An asparagine in a loop just past a helix marks the site that this 66-residue helical minibinder faces on the BRCT domain of mouse poly [ADP-ribose] polymerase 1.

Target sequence: PADKPLSNMKILTLGKLSQNKDEAKAVIEKLGGKLTGSANKASLCISIKKEVEKMNKKMEEVKEANIRVVSEDFLQDVSASTKSLQDLLSAH

Starting binder: SLEAKRRAQLAEVSRILEEAEIYYRKKGDLEKVMHVLKNLILNYMDNPDVVRMVEDFKAFMRRLAQ

Computed backbone of the complex, before any changes:
């Protein structure tokens, strides 16, 4: 159903996001997803432009695993929107 | 154009699959390869040629791992 759009998604965050990590975890879980610290498990990464530009070891692991990277706005867009997950991912 | 975009996607994914096979033959880590393939399907689900290529490669990897 639309209220669990992140069902079966494991999500990694990288960088110092403006949203508190506990708050992001709660939003992700409310949407049906799970927060993970592991690039080996993740299918989506929420990060910021400056963190992507650094290309540190963790971001390199994300890129090598072909994990899509989206901005912080993605969680709010998923929460607020009636669009499908696929439509929202295509926009990011 | 859409055709050129989809052709470029197919070429890039083909390259990634070649590297994944080399990685598997060297390291034997099927789980890591399968995780990459899951991500590729998610990332390219609007390109049916890519999806078909990745699914064929998944089946090939399962047989190789047996």
């Amino acid at each position: 159903p639309a209220d669990k759009p992140l069902s079966n998604m494991k999500i990694l965050t990288l960088g110092k996001l403006s949203q508190n990590k506990d708050e992001a975890k709660a939003v992700i879980e409310k949407l049906g997803g799970k927060l993970t610290g592991s690039a080996n498990k993740a299918s989506l990464c929420i990060s910021i432009k400056k963190e992507v530009e650094k290309m540190n070891k963790k971001m390199e692991e994300v890129k090598e695993a072909n994990i899509r990277v989206v901005s912080e706005d993605f969680l709010q867009d998923v929460s607020a929107s009636t669009k499908s997950l696929q439509d929202l991912l295509s926009a990011h | 154009s859409l055709e050129a975009k989809r052709r470029a996607q197919l070429a890039e994914v083909s390259r990634i699959l070649e590297e994944a096979e080399i990685y598997y033959r060297k390291k034997g880590d099927l789980e890591k390869v399968m995780h990459v393939l899951k991500n590729l399907i998610l990332n390219y689900m609007d390109n049916p040629d890519v999806v078909r290529m990745v699914e064929d490669f998944k089946a090939f990897m399962r047989r190789l791992a047996q």

Every structure and every effect on binding described here is a computational prediction, not a measurement.

At the start, the binder's second helix lies across the site. Its His35 meets target Asn40, Lys41 and Ala42, while its Val36, Asn39, Leu40 and Asn43 gather around target Ala65 and the loop asparagine, Asn66. Binder Leu42 rests on target Leu89, and binder Met45 on target Gln86. Each step mutates the parent sequence, meaning the best design so far.

## Step 1: H35N + V36L + A59R

Together, these mutations are predicted to make the binder bind better. On helix 2, Asn35 keeps the histidine's hydrogen bonds to the backbone of target Asn40 and Ala42, and Leu36 takes over the valine's contact with target Ala65. Arg59, on helix 3, has no consistent partner. Binder Lys32 now touches target Asn40, and binder Asn39 gains a bond to the target's Ala42 backbone and packing against its Ser43. The helix seems to sit more snugly, though no single mutation can take the credit. All three carry forward.

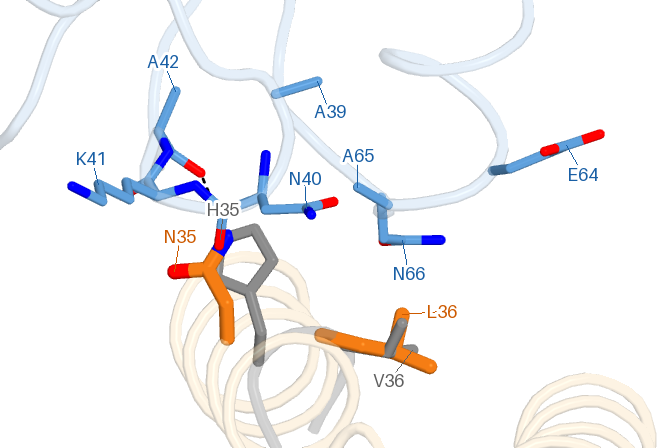
H35N + V36L near target Asn40, Ala42 and Ala65, with old side chains gray, new ones orange and target residues blue. Only one of the repeated predictions is pictured each time, with dashes for its possible hydrogen bonds; the text follows the consensus of the predictions, so the two can differ.

## Step 2: Y23K

Predicted affinity with Y23K is greatly improved. The tyrosine, on helix 1, has no lasting contact with the target, whereas the lysine forms a salt bridge with target Glu64. Its long, positively charged side chain probably adds an anchor outside the main binding helix. Lys23 joins the parent sequence.

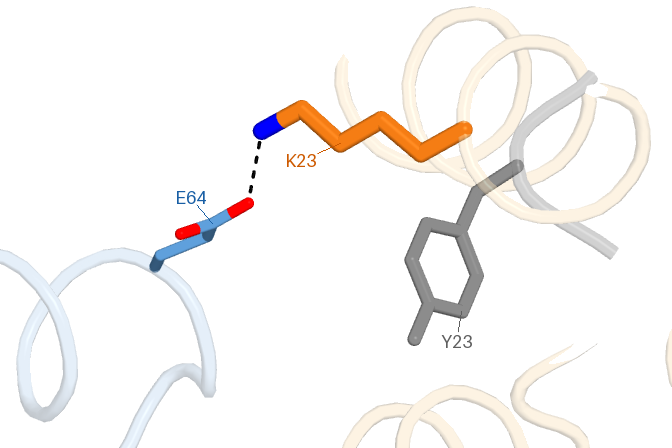
Y23K beside target Glu64.

## Step 3: N43D

The binder with N43D is computed to fall far short of the parent sequence. Asn43, on helix 2, hydrogen bonds to both the backbone and side chain of target Asn66. Aspartate instead pairs with target Arg68, and the binder docks differently. Lacking the amide's hydrogen bond donor, it apparently gives up more than the salt bridge returns.

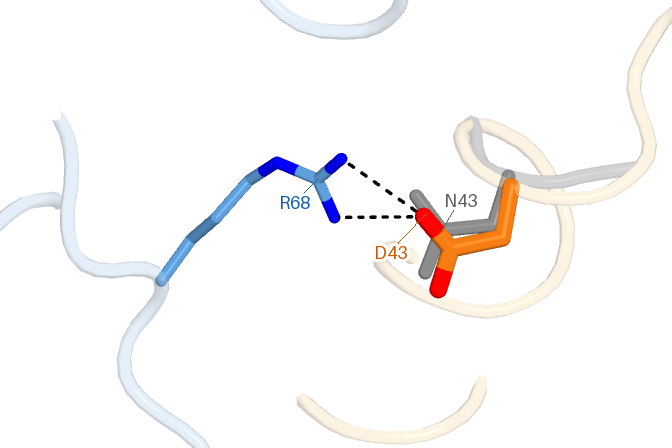
N43D and target Arg68, with the old binder laid onto the new pose.

## Step 4: N35L

With N35L, the binder is expected to bind far less avidly. In the parent sequence, Asn35 bonds to the backbone of target Ala39, Asn40 and Ala42. Leucine still lies against target Asn40 and Lys41 but cannot make those bonds, and binder Lys32 and Asn39 lose some packing. Similar size seems insufficient opposite exposed, polar backbone.

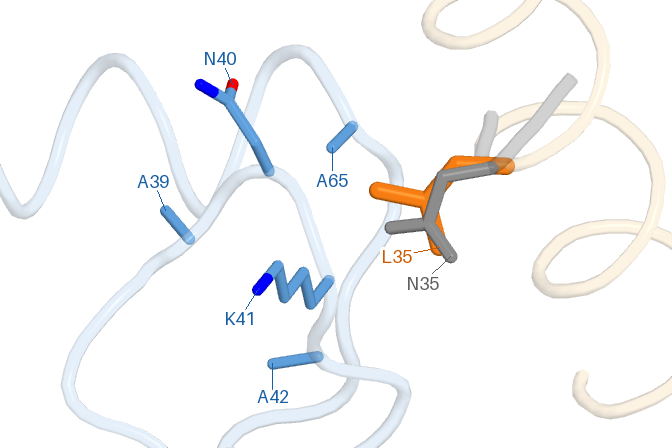
N35L facing target Ala39 through Ala42.

## Step 5: N35R

N35R makes modelled binding much worse. Arginine bonds to the backbone of target Asn40 but misses Ala39 and Ala42. Binder Asn39 also loses its bonds to target Ala42 and Ser43, and binder Lys32 leaves target Asn40. Although polar, arginine is probably too long to fit without disturbing its neighbours.

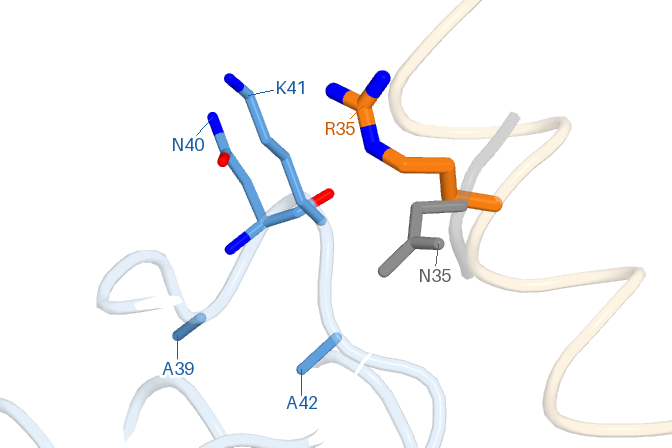
N35R at the target loop from Ala39 to Ala42.

## Step 6: L36R + L42I + M45A

Computed affinity for this combination is severely compromised. Arg36 keeps the contact with target Ala65 and adds a salt bridge and hydrogen bond to target Glu64. Ile42 trades packing against target Met9 for a main-chain bond to target Gln86, which Ala45, in the binder's loop, still touches. Meanwhile, binder Asn35 loses target Ala39, and binder Asn43 loses the side chain of target Asn66. These losses may outweigh the gains, but the blame cannot be divided among the mutations.

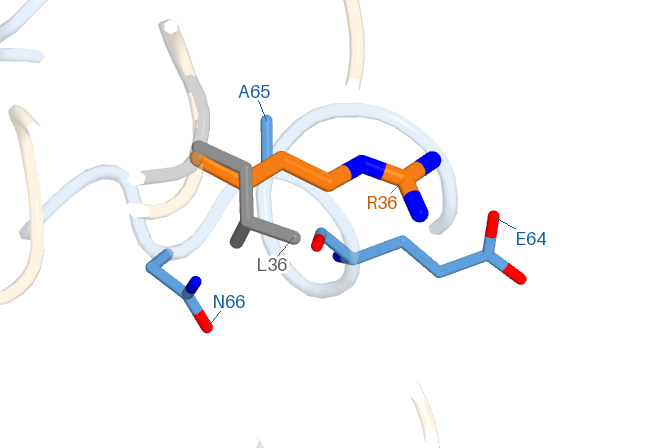
L36R with target Glu64, Ala65 and Asn66.

## Step 7: A8E + Q9D + N35R

This variant is predicted to underperform the parent sequence by a wide margin. Positions 8 and 9, on helix 1, make no stable target contact before or after. The lost contacts repeat those of step 5, so N35R is probably explanation enough.

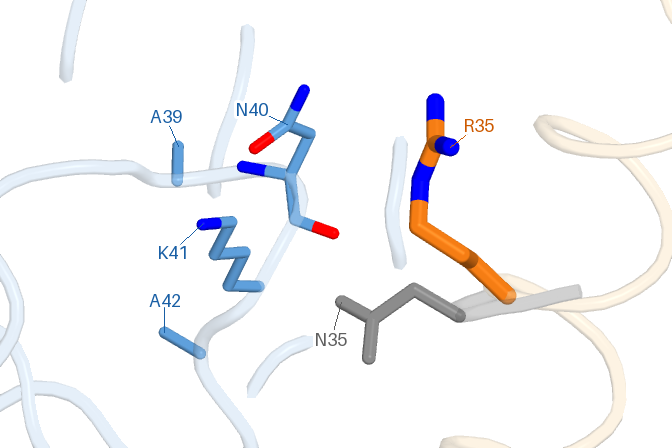
N35R next to target Ala39, Asn40, Lys41 and Ala42.

## Step 8: K32Y

With K32Y, the prediction is that the binder may well bind less avidly. Lys32, on helix 2, leans on target Asn40, while tyrosine only grazes that residue and target Glu64. Binder Glu31 picks up a contact with target Asn40, apparently without compensating. A flexible chain may follow this edge better than a rigid ring.

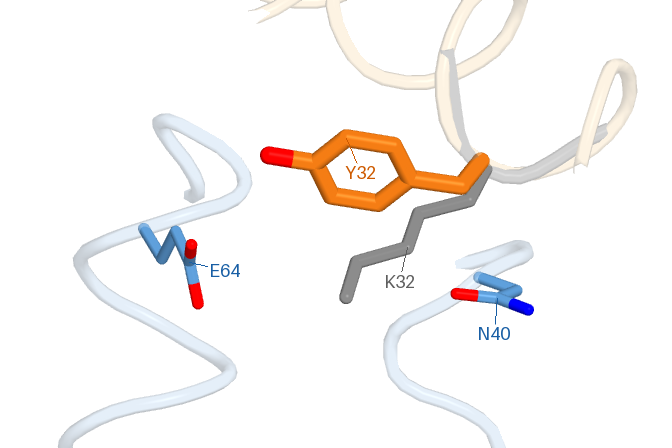
K32Y with target Asn40 and Glu64.

## Step 9: I16T + N35M + L40F

These mutations make predicted binding much worse. In the parent sequence, Leu40 sits against target Asn66, which Ile16 on helix 1 just brushes. The variant cannot be placed reliably, so its contacts are unknown. Removing the binder's Asn35 amide is a plausible cause, given step 4.

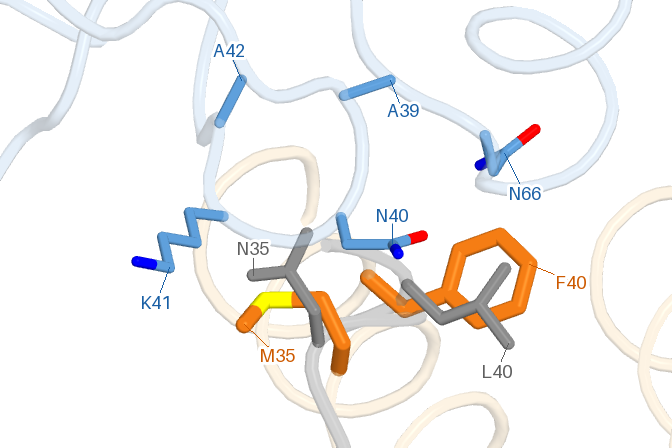
N35M + L40F near target Asn40, Ala42 and Asn66.

## Step 10: Y44F

Predicted affinity with Y44F is essentially unaltered. Either ring, on helix 2, only skims target Asn66, which suggests that the hydroxyl contributes little. The parent sequence keeps its tyrosine.

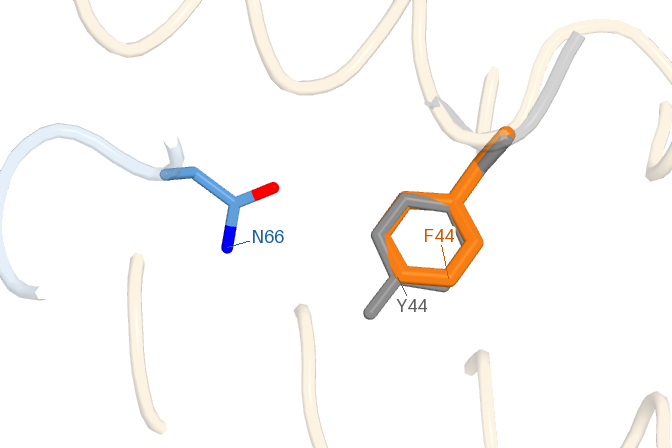
Y44F beside target Asn66.

## Step 11: N39I

The binder with N39I is computed to trail the parent sequence badly. Binder Asn39 bridges the two sides of the site, bonding to the backbone of target Ala42 and Ala65 and to target Ser43. With isoleucine, no dependable binding arrangement emerges. A hydrocarbon side chain would presumably leave these polar groups without a partner.

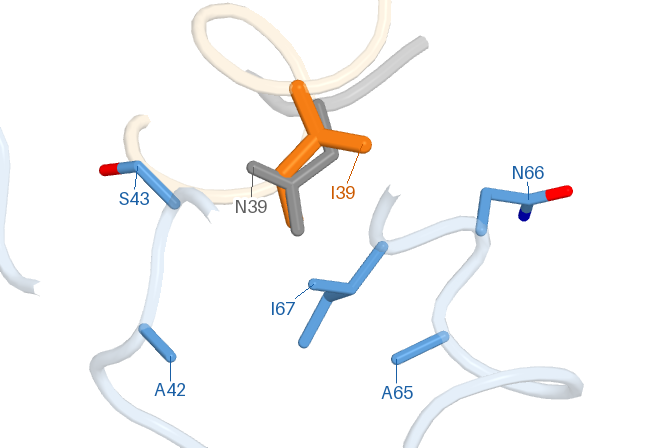
N39I among target Ala42, Ser43, Ala65 and Asn66.

## Step 12: E31Q + N39I + L42Q

With these mutations, much less avid binding is expected. Binder Glu31 is marginal to the interface, whereas binder Leu42 contacts target Met9 in the parent sequence. The variant's placement is uncertain, as with N39I alone, so little can be learned about either glutamine.

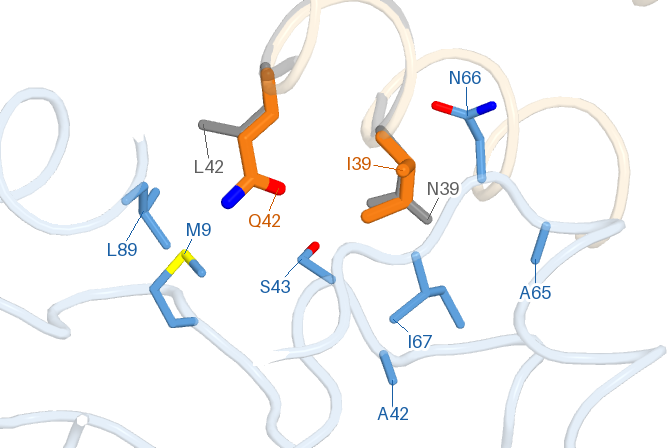
N39I + L42Q laid onto the earlier pose, near target Met9, Ser43 and Asn66.

## Step 13: N43I

N43I makes the binder bind far worse in the prediction. Isoleucine's side chain cannot reproduce the hydrogen bonds to target Asn66, and no trustworthy complex results. Alongside N43D, this suggests that the position needs a neutral amide able to both donate and accept.

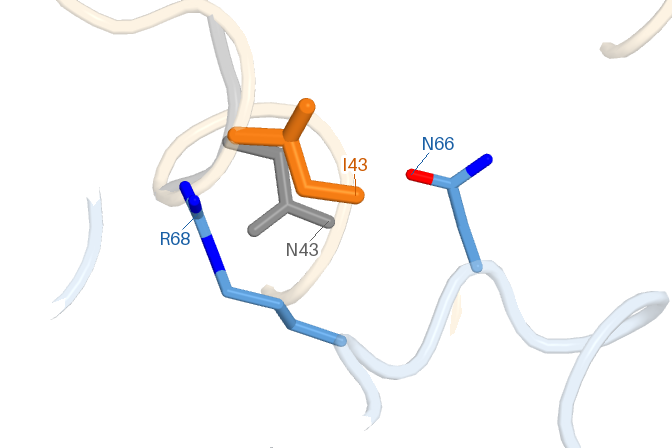
N43I superposed on the earlier pose, with target Asn66 and Arg68.

## Step 14: A11Q + N35R + L36R

Modelled affinity for this set is sharply reduced. Binder Ala11, on helix 1, has no regular target contact, but the arginines replace residues that meet the target's Asn40 loop and Ala65. The docking is too uncertain to read. N35R is already costly alone, and a second long side chain may add crowding.

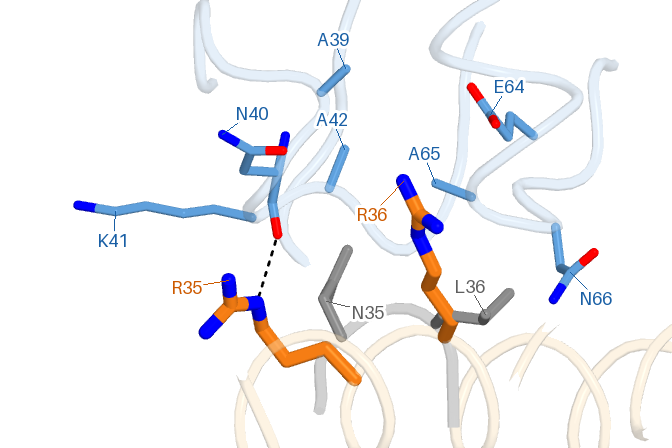
N35R + L36R near target Asn40, Ala42, Glu64 and Ala65.

## Step 15: N39F + L40Y + M45Y

This binder is predicted to lag far behind the parent sequence. Aromatic rings replace the bridging Asn39 and the residues resting on target Asn66 and Gln86, and the binder finds no clear seat. Lost hydrogen bonds and added bulk could both contribute.

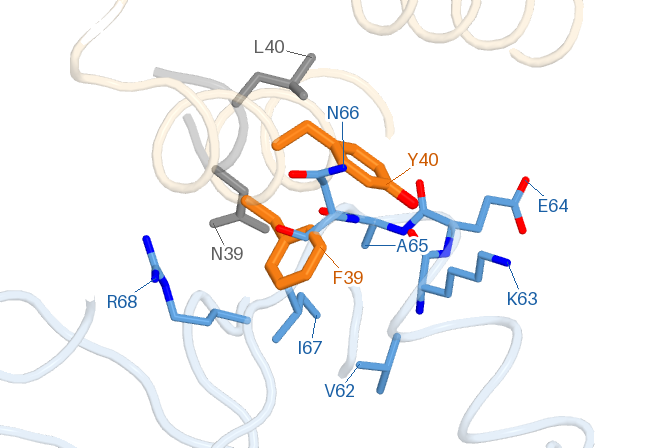
N39F + L40Y laid onto the earlier pose, along target Val62 through Arg68.

## Step 16: K32M + L36E + N43D

With this trio, the binder is expected to bind far less avidly. The original residues contact target Asn40, Ala65 and Asn66, respectively, and their replacements cannot be located with confidence. N43D is unfavourable by itself, and binder Glu36 might also repel target Glu64.

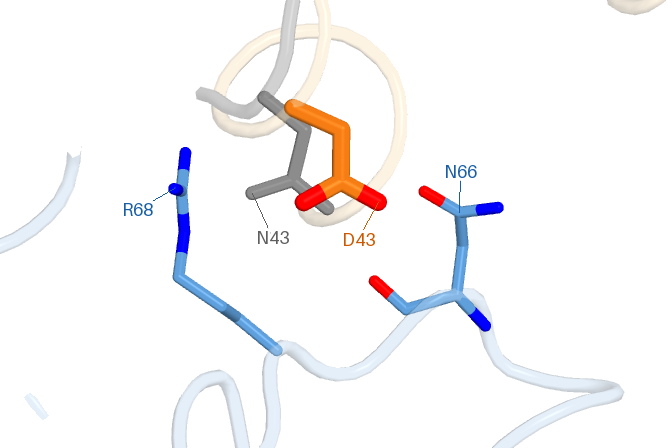
N43D overlaid on the earlier pose, beside target Asn66 and Arg68.

## Step 17: N35W + N39Q + L40H

These mutations make computed binding much worse. They replace both asparagines that hold the target's Ala39 to Ser43 loop, plus the leucine against target Asn66, and leave no credible pose. Glutamine keeps an amide, but its effect cannot be separated from those of the two rings.

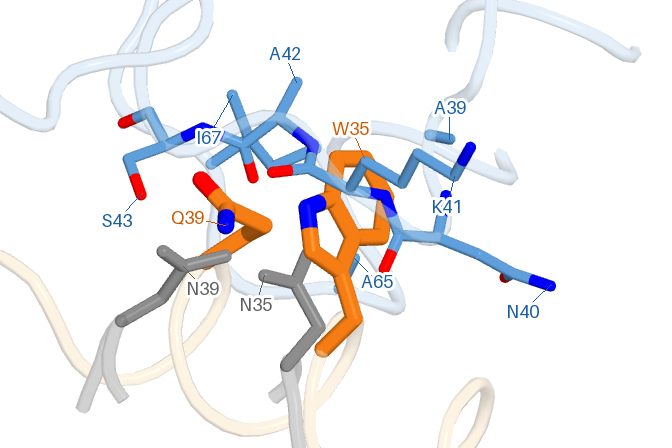
N35W + N39Q set onto the earlier pose, near target Asn40, Ala42, Ser43 and Ala65.

## Step 18: L36I

Predicted affinity with L36I is heavily compromised. Isoleucine touches target Ala65 as leucine does, and binder Lys38 gains bonds to target Lys41 and Ser43. However, binder Asn39 stops packing against target Ser43, and binder Asn43 loses its bond to the target's Asn66 side chain. Branching near the backbone, shared with the starting valine, may seat the helix less well, though the contacts do not fully explain so large a drop.

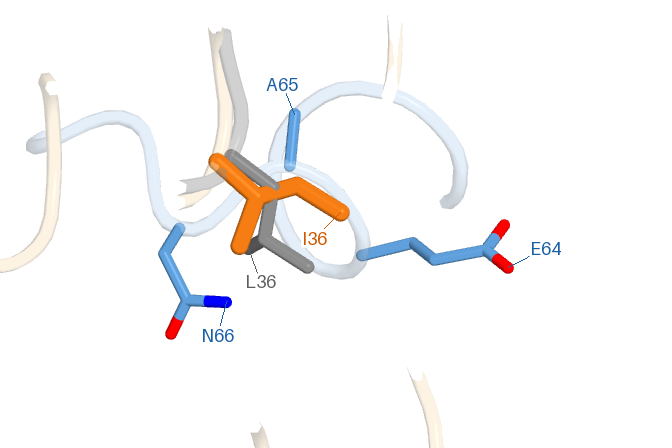
L36I facing target Glu64, Ala65 and Asn66.

## Step 19: L42S

The binder with L42S is modelled as greatly underperforming the parent sequence. Leucine makes a hydrophobic contact with target Met9, whereas the small, polar serine has no persistent partner. Binder Asn39 also loses its bond to target Ser43, suggesting that this packing steadies the polar centre.

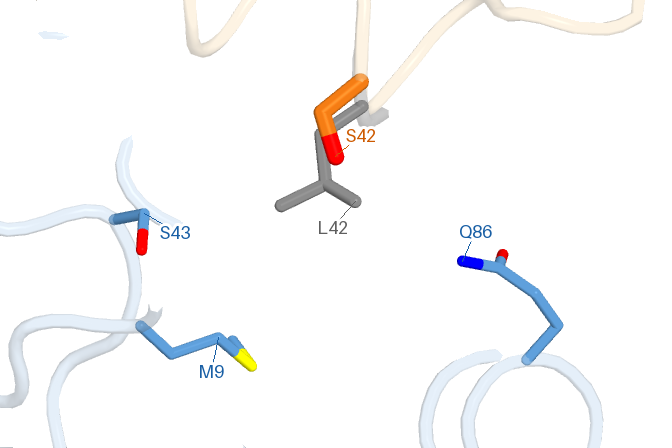
L42S with target Met9, Ser43 and Gln86.

## The resulting design

The best design is that of step 2, carrying Y23K + H35N + V36L + A59R. It is predicted to bind far better than the start, through a confidently modelled interface.

Final binder: SLEAKRRAQLAEVSRILEEAEIKYRKKGDLEKVMNLLKNLILNYMDNPDVVRMVEDFKRFMRRLAQ

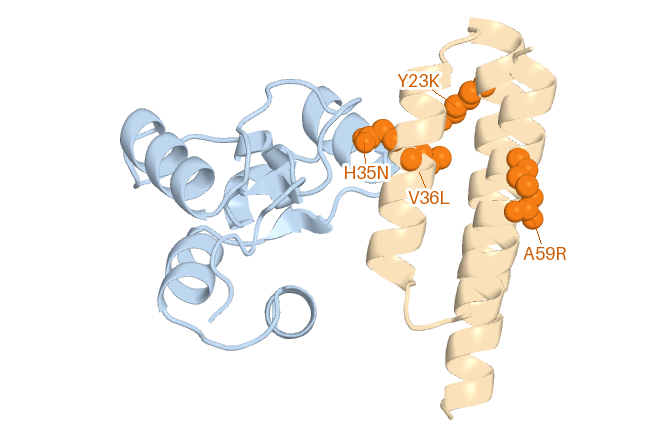
The final complex, with the target pale blue, the binder pale orange and side chains that differ from the start as orange spheres.

The predictions favour a helix presenting compact amides to the target's exposed backbone. Binder Asn35 holds the target's Ala39 to Ala42 stretch, binder Asn39 links target Ala42 and Ser43 with Ala65, and binder Asn43 engages target Asn66. Around them, the preferred binder residues are leucine at 36 against target Ala65, leucine at 42 against target Met9, and lysine at 32 against target Asn40. Lysine at 23, paired with target Glu64, gives the clearest individual gain. Binder Leu40 and Met45 add packing but are never mutated alone, and position 44 accepts tyrosine or phenylalanine.

The predictions argue against hydrophobic or charged replacements for the asparagines, isoleucine at 36, serine at 42 and tyrosine at 32. A new salt bridge appears to help only when the existing hydrogen bonds survive.